# Mutating a minibinder against a phosphopantetheinyl transferase

The starting design was an 81-residue minibinder modeled against a 4'-phosphopantetheinyl transferase family protein from Cupriavidus pauculus.

Target sequence: MPLALRTGSVMAFAAMAPPVSRWMSAEELGRLSAMRSHQRAEQFAAGRWLARRLLAMTFGGEASEWALSAAEDAPPLAMHTGGAVGMPVFVSIAHAADHLACAVSDAPVGIDIEPLQPRRHLDTLIEATTTDAERAALPDLMADSDAQARMVAFFELWTLKEAWIKCHGGNLFQTMMAHVVEALPSPLDTANGVTWRRKDVVMALTASVPVDALALPDPKGWRLHAREAAD

Starting binder sequence: MSDPEKKTELQVAVFVAILEKYGIDEDLREKLKEILDEFSGIDGFGAEIKISDDDVDIDPDPKLPELIRKLFNAISDQITN

Backbone model:
Amino acid sequence: MPLALRTGSVMAFAAMAPPVSRWMSAEELGRLSAMRSHQRAEQFAAGRWLARRLLAMTFGGEASEWALSAAEDAPPLAMHTGGAVGMPVFVSIAHAADHLACAVSDAPVGIDIEPLQPRRHLDTLIEATTTDAERAALPDLMADSDAQARMVAFFELWTLKEAWIKCHGGNLFQTMMAHVVEALPSPLDTANGVTWRRKDVVMALTASVPVDALALPDPKGWRLHAREAAD
Amino acid sequence: MSDPEKKTELQVAVFVAILEKYGIDEDLREKLKEILDEFSGIDGFGAEIKISDDDVDIDPDPKLPELIRKLFNAISDQITN
Repeated sequence: MPLALRTGSVMAFAAMAPPVSRWMSAEELGRLSAMRSHQRAEQFAAGRWLARRLLAMTFGGEASEWALSAAEDAPPLAMHTGGAVGMPVFVSIAHAADHLACAVSDAPVGIDIEPLQPRRHLDTLIEATTTDAERAALPDLMADSDAQARMVAFFELWTLKEAWIKCHGGNLFQTMMAHVVEALPSPLDTANGVTWRRKDVVMALTASVPVDALALPDPKGWRLHAREAAD
Repeated sequence: MSDPEKKTELQVAVFVAILEKYGIDEDLREKLKEILDEFSGIDGFGAEIKISDDDVDIDPDPKLPELIRKLFNAISDQITN
């Protein structure tokens, strides 16, 4: 089952894209026209074009022939309007500042990007959003650990859990606070999640297919699972 | 039983972290700080937060005071648009 990933620059992809009227749907054009931030509009257009390029490279057809939908209560899907692929496929897009990433698959996938920067109340955030097993498995989360190492470990977990939500749905606040998902280190060949670093961000991908074939710089593997609800 | 004041502190920290990621403007940030003290008395999940590739949708609990619900909706609109 194919899984493909591409990262890049918002500015570079926005500059490469054809005029949006040639490939955006009426819905996407409507959303774009409502955006008041130039940065947000650029991220939106760049991400939607990268997704189409990656879909075409992975599944075939021309980039402009791919339609993206965001049905409520369902993972984002893409459909080839010319019929080159007879089933919808999954797409996930993330951006932070000029960083851009997209993943596509014939099975559920989620991707997210977080800036690595100091956060006020990091001790409280770690306490609120991590499980006992996560803290036991990740010594860098400990209060006496190096401050930068604690920050990196926290953002790796946070970014993975946001990617999980994009892949499986759910309430962000409930997922973080009620510990709906738990992420533990794993070898890549048994992982369903992966994190890697690029400059000043953490990137995370979760998938329902193997992730060890992706060519990533110094990746960390993770096993994520939904926790059983308390009665 | 969990300590209600501690639980509220954790909830506020997580909520602020979510909003800081999406870069709300200074006016909404200042109004949010005022609400965080009032929010400290609200148990559990005062709003449903859904994320997607381009959106964060904040759907406040209909039982919350109208002024607070309007602020959450304004924050959601700013993040989305």

All structures and binding effects here were computed, and none has been tested in an experiment.

The binder's first helix laid L10, V14, F15, A17 and I18 along a largely hydrophobic target surface that included L125, W158 and F173. Further along that helix, E20 and K21 formed salt bridges. The binder's first strand paired with the backbone of target L172 through I49 and led into an acidic loop, D53 to D55, near target R31, R40 and R48. The binder's C-terminal end met target R36 and R40.

Each mutant was made from, and compared with, the best design so far, called the parent sequence.

## 1. L10→K and A17→L

L10→K with A17→L gave a better predicted binder. Both positions sat in the first helix. K10 kept leucine's contacts with target T124, E127 and A128 and added a salt bridge to E127, as lysine's long carbon chain and charged tip allow. A17 had reached only target L125, whereas L17 also met R119, F154, F155 and W158.

Filling that aromatic pocket and pairing the charges could both have helped, but their contributions were not separated. This mutant became the parent sequence.

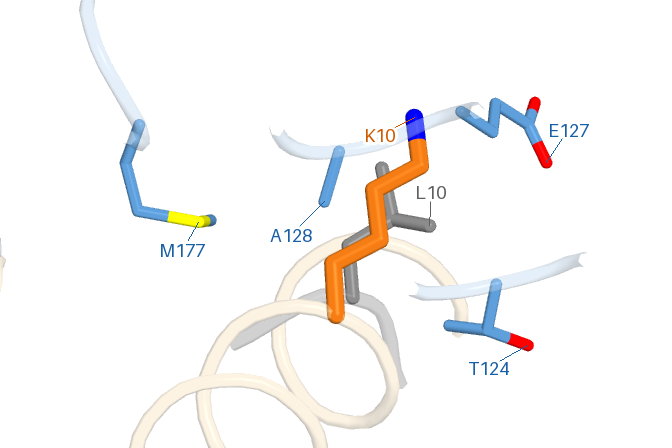
L10→K beside target T124, E127, A128 and M177, with the old side chain gray, the new one orange and target residues blue. Each close-up shows one of several predicted models, with close polar atoms joined by dashes; the text goes by what most predictions agree on, which may be fewer bonds.

## 2. I49→H

The predicted outcome of I49→H was a greatly destabilized complex. In the first strand, I49 had rested against target L172 and made backbone hydrogen bonds with N171 and L172. Histidine held no lasting contact, the binder shifted, and its K50 and I51 lost contacts too. A polar ring was probably a poor substitute for a branched, hydrophobic side chain well suited to strands. I49 stayed.

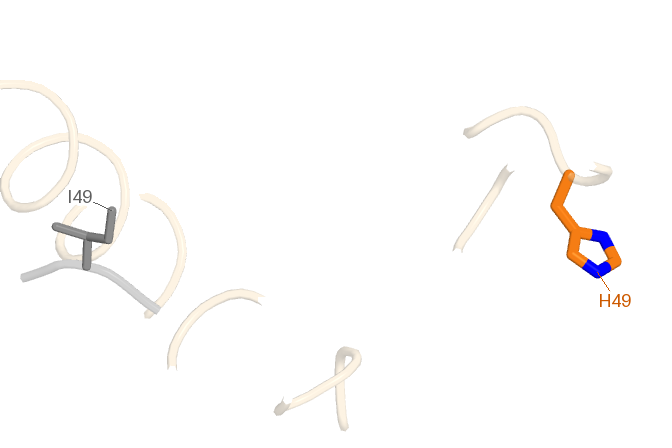
I49→H, with the old binder laid onto the new pose and no target residue near enough to draw.

## 3. G44→K

The G44→K mutant looked like a worse binder than the parent sequence in the model. This loop glycine had only grazed target F173, and lysine found no stable partner. Glycine permits backbone angles that other residues resist, so the loop may have been strained, though the contacts did not reveal a cause. The mutation was dropped.

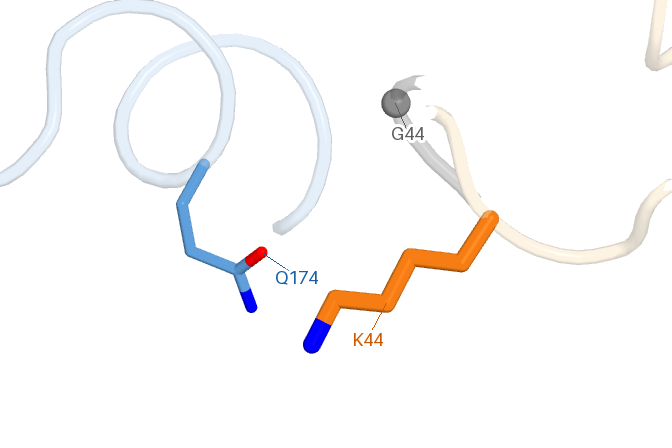
G44→K near target Q174, with the old binder laid onto the new pose.

## 4. Y22→I

The Y22→I mutant probably bound less strongly, according to the prediction. Y22, in the first helix, had brushed target E162, while isoleucine made no persistent contact. Elsewhere, binder I51 lost touch with target K166, although binder K21 and I79 gained contacts. The aromatic ring may have helped support the binder's own structure, and it was retained.

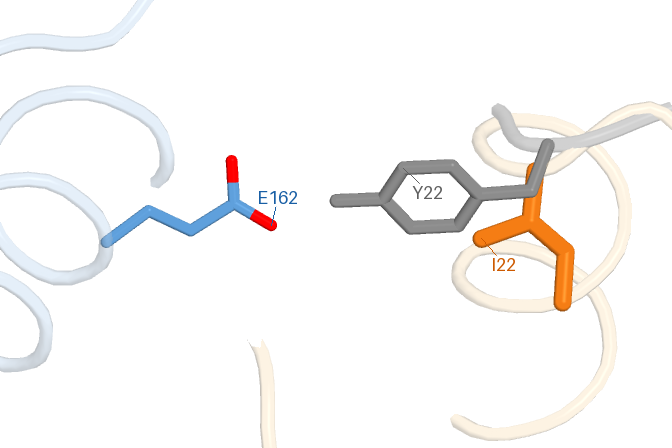
Y22→I beside target E162.

## 5. A13→G and E20→L

Per the model, A13→G with E20→L probably lowered affinity sharply. In the parent's first helix, A13 had nestled against target T124 and L125, and E20 had formed salt bridges with target R119 and R120.

The mutant could not be placed reliably, so its contacts were unknown. Glycine tends to loosen helices and leucine cannot pair with arginine's charge, so either change might have been responsible. Neither was kept.

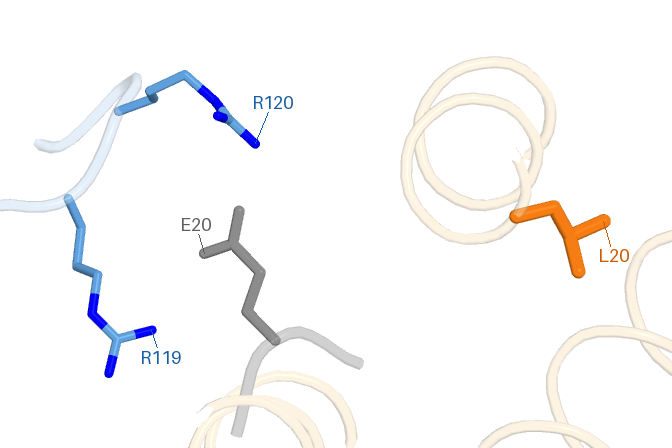
E20→L near target R119 and R120, with the mutant laid onto the parent's pose.

## 6. L71→F

In the computational screen, L71→F was predicted to leave binding about the same. Neither residue at this third-helix position engaged the target consistently, which may explain why the larger ring was tolerated. Elsewhere, binder K6 lost its salt bridge to target E127, while binder Q11 and I79 picked up contacts. The parent sequence kept L71.

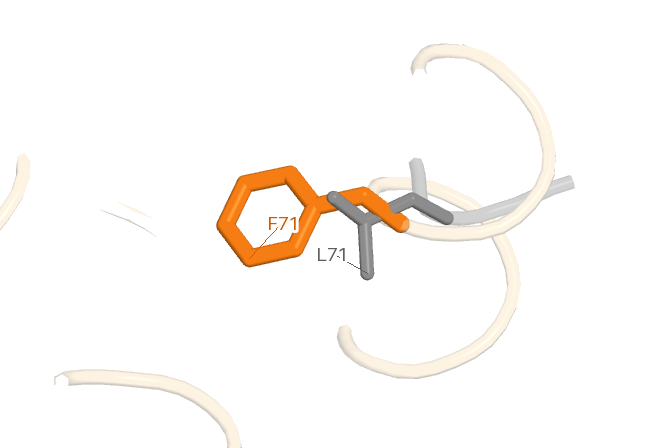
L71→F, with no target residue close enough to show.

## 7. L17→M and D54→E

L17→M with D54→E brought no real change in predicted binding. Methionine occupied the same target pocket as leucine, reaching F154, F155 and W158. In the acidic loop, D54 had hydrogen-bonded to target H95, whereas E54 lay against I93 and H95 and formed a salt bridge with target R48.

Both swaps preserved the side chain's character and may simply have been tolerated, though opposing effects could also have canceled. Neither was carried forward.

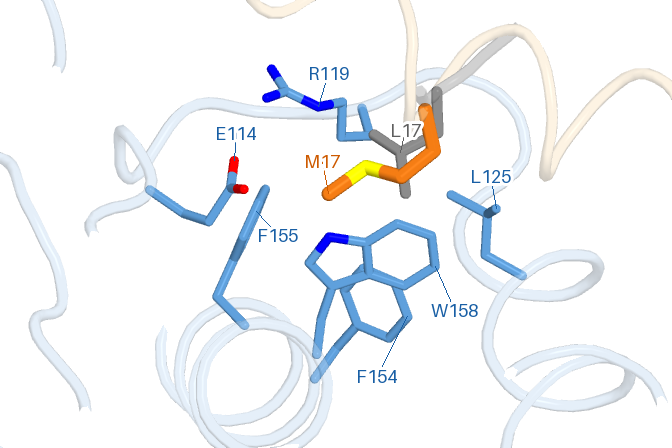
L17→M among target E114, R119, L125, F154, F155 and W158.

## 8. I79→T

The modeled outcome of I79→T was a much less stable complex. Near the end of the third helix, both residues merely skimmed target R40, so local contacts did not explain the drop. Farther away, binder K10 and K50 lost their salt bridges to target E127 and D73, respectively. The smaller, more polar threonine may have disturbed the binder's internal packing. I79 remained.

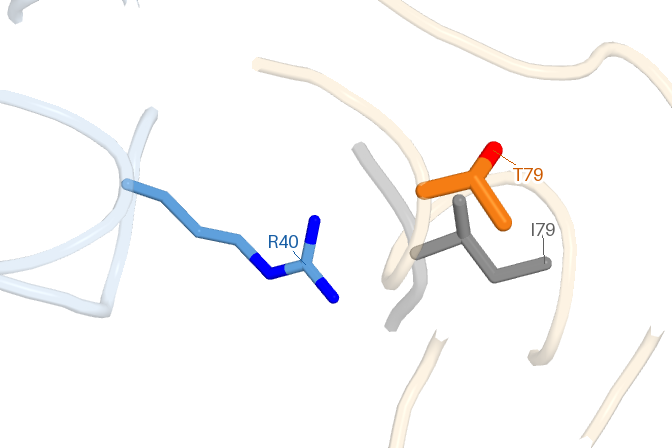
I79→T next to target R40.

## 9. E9→L and D54→F

The mutant carrying E9→L and D54→F looked like a far worse binder than the parent sequence in the prediction. E9, in the first helix, had been in marginal contact with target T124, and D54 had hydrogen-bonded to target H95.

No trustworthy bound arrangement emerged for the mutant. A bulky, uncharged ring plausibly fitted badly in the arginine-rich surroundings of the binder's loop, but E9→L could have contributed. Both were discarded.

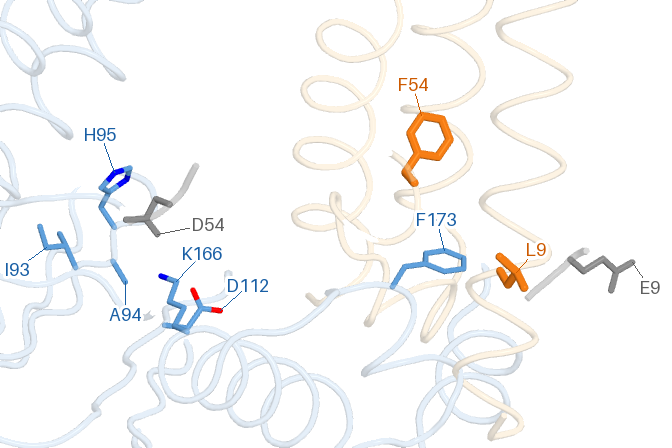
The D54→F and E9→L mutant laid onto the parent's pose, with target I93, A94, H95, D112, K166 and F173.

## 10. D55→G

The D55→G mutant probably bound more strongly, as modeled. Aspartate had formed a salt bridge with target R31, and glycine made no sustained contact, so the contacts alone did not account for the gain. Glycine may have eased the loop's turn or relieved repulsion among consecutive aspartates. D55→G joined K10 and L17 in the new parent sequence.

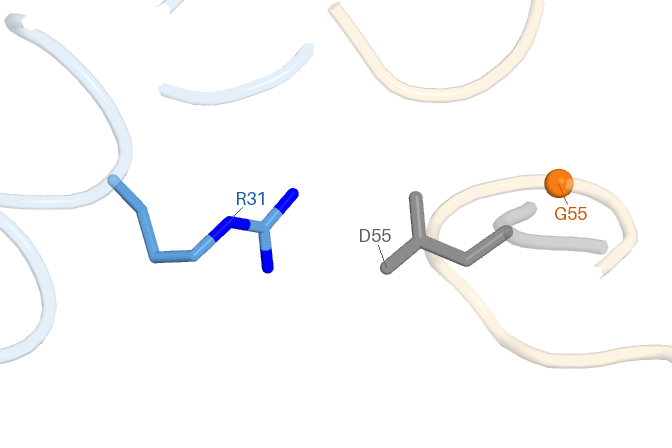
D55→G beside target R31.

## 11. E48→K and N81→R

Per the model, E48→K with N81→R probably lowered affinity. Position 48, in the first strand, only brushed target N171 with either charge. The terminal N81 had made backbone hydrogen bonds with target R36 and S37. R81 lost these and put a positive charge near R36, whose salt bridge to binder D77 also vanished.

Repulsion was a plausible cause, although N81→R was never tried alone. The parent sequence stood.

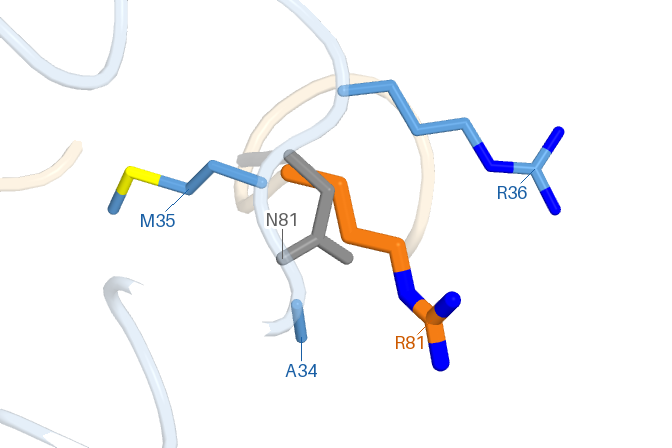
N81→R near target A34, M35 and R36.

## 12. Q11→M

In the screen, Q11→M was predicted to weaken binding greatly. Q11, in the first helix, had leaned on target F173, and methionine reached both F173 and M177. However, the binder shifted, losing the hydrogen bond from K21 to target I113, the contact from I51 to target K166 and the salt bridge from D77 to target R36. Extra hydrophobic contact seemed to come at the expense of the overall fit, and Q11 stayed.

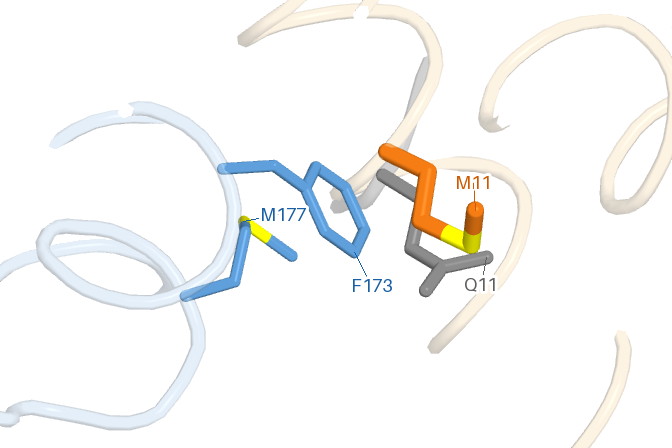
Q11→M against target F173 and M177.

## 13. Y22→Q and N73→I

Y22→Q with N73→I gave a worse predicted binder. Neither position, in the first and third helices respectively, held a steady contact before or after, leaving no direct explanation at the interface. The result was consistent with the structural role for tyrosine suggested by Y22→I, though N73→I may also have mattered. Neither mutation was adopted.

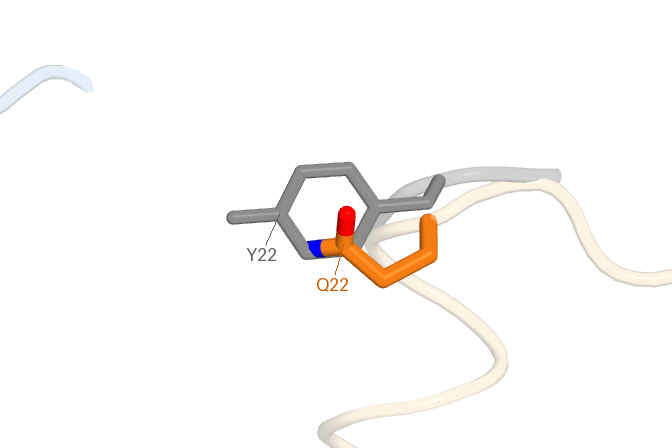
Y22→Q, with no target residue within drawing distance.

## 14. Q11→M and D57→E

The computed outcome of Q11→M with D57→E was a severely destabilized complex. M11 touched target F173, as glutamine had, and position 57 in the second strand had no regular target partner in either form. The binder again shifted, with I49 losing its hold on target L172 and I51 leaving target E162.

Q11→M had fared very badly alone, so it was probably enough to explain this result. Both mutations were left behind.

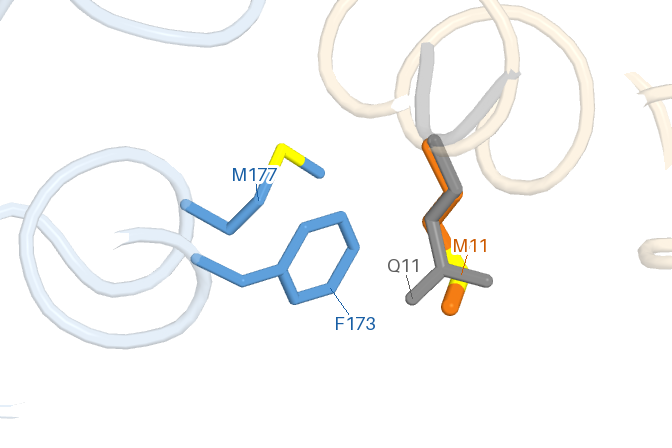
Q11→M in the double mutant, beside target F173 and M177.

## 15. F15→L

The F15→L mutant looked like a much worse binder than the parent sequence in the model. Both side chains reached from the first helix to target F173. New contacts appeared at binder F45, A47 and D54, while N81 lost its backbone hydrogen bond to target S37.

Those changes did not readily explain so large a drop. Leucine may have failed to reproduce the broad, flat contact between aromatic rings. F15 was kept.

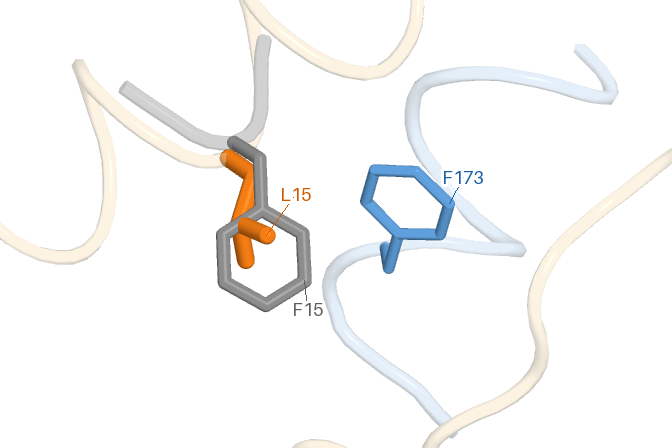
F15→L against target F173.

## The final design and what this target wants

The best design came from mutant 10 and carried L10→K, A17→L and D55→G. It was predicted to bind far better than the starting design, with a confidently modeled interface.

Final binder sequence: MSDPEKKTEKQVAVFVLILEKYGIDEDLREKLKEILDEFSGIDGFGAEIKISDDGVDIDPDPKLPELIRKLFNAISDQITN

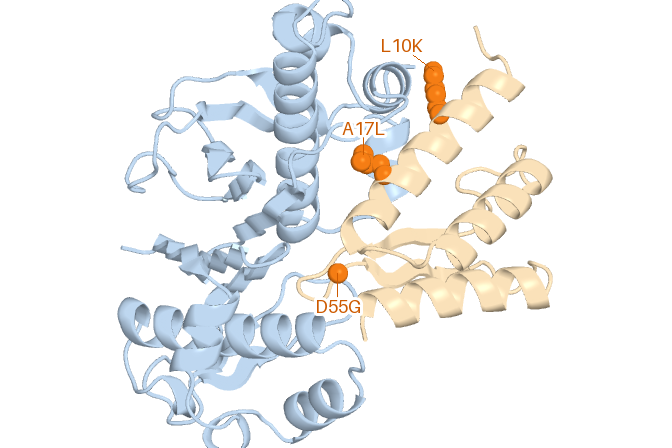
The final complex, with the target pale blue, the binder pale orange and side chains that differ from the start as orange spheres.

The predictions favored a first helix with a hydrophobic center and charged flanks. Binder L17 filled the pocket by target F154, F155 and W158, where methionine also appeared to fit. Binder V14 and I18 covered the neighboring surface, while aromatic F15 and polar Q11 met target F173. On the flanks, K10 paired with target E127, E20 with target R119, and K21 with target D112 and E114.

Beyond the helix, the favored binder had hydrophobic I49 and I51 in the strand running past target L172 and I165. Its loop kept acidic D53 for target K166 and D54 for target R31, R40 and R48, followed by glycine at 55. Binder D77 and the terminal backbone held the region around target R36.

The predictions argued against histidine at binder position 49, methionine at 11 and leucine at 15. Less certainly, because those mutations came in pairs, they disfavored hydrophobic replacements for binder E20 or D54 and a positive charge beside target R36. They also favored keeping binder Y22, G44 and I79, where the substitutions tried reduced predicted binding even though the original residues hardly touched the target.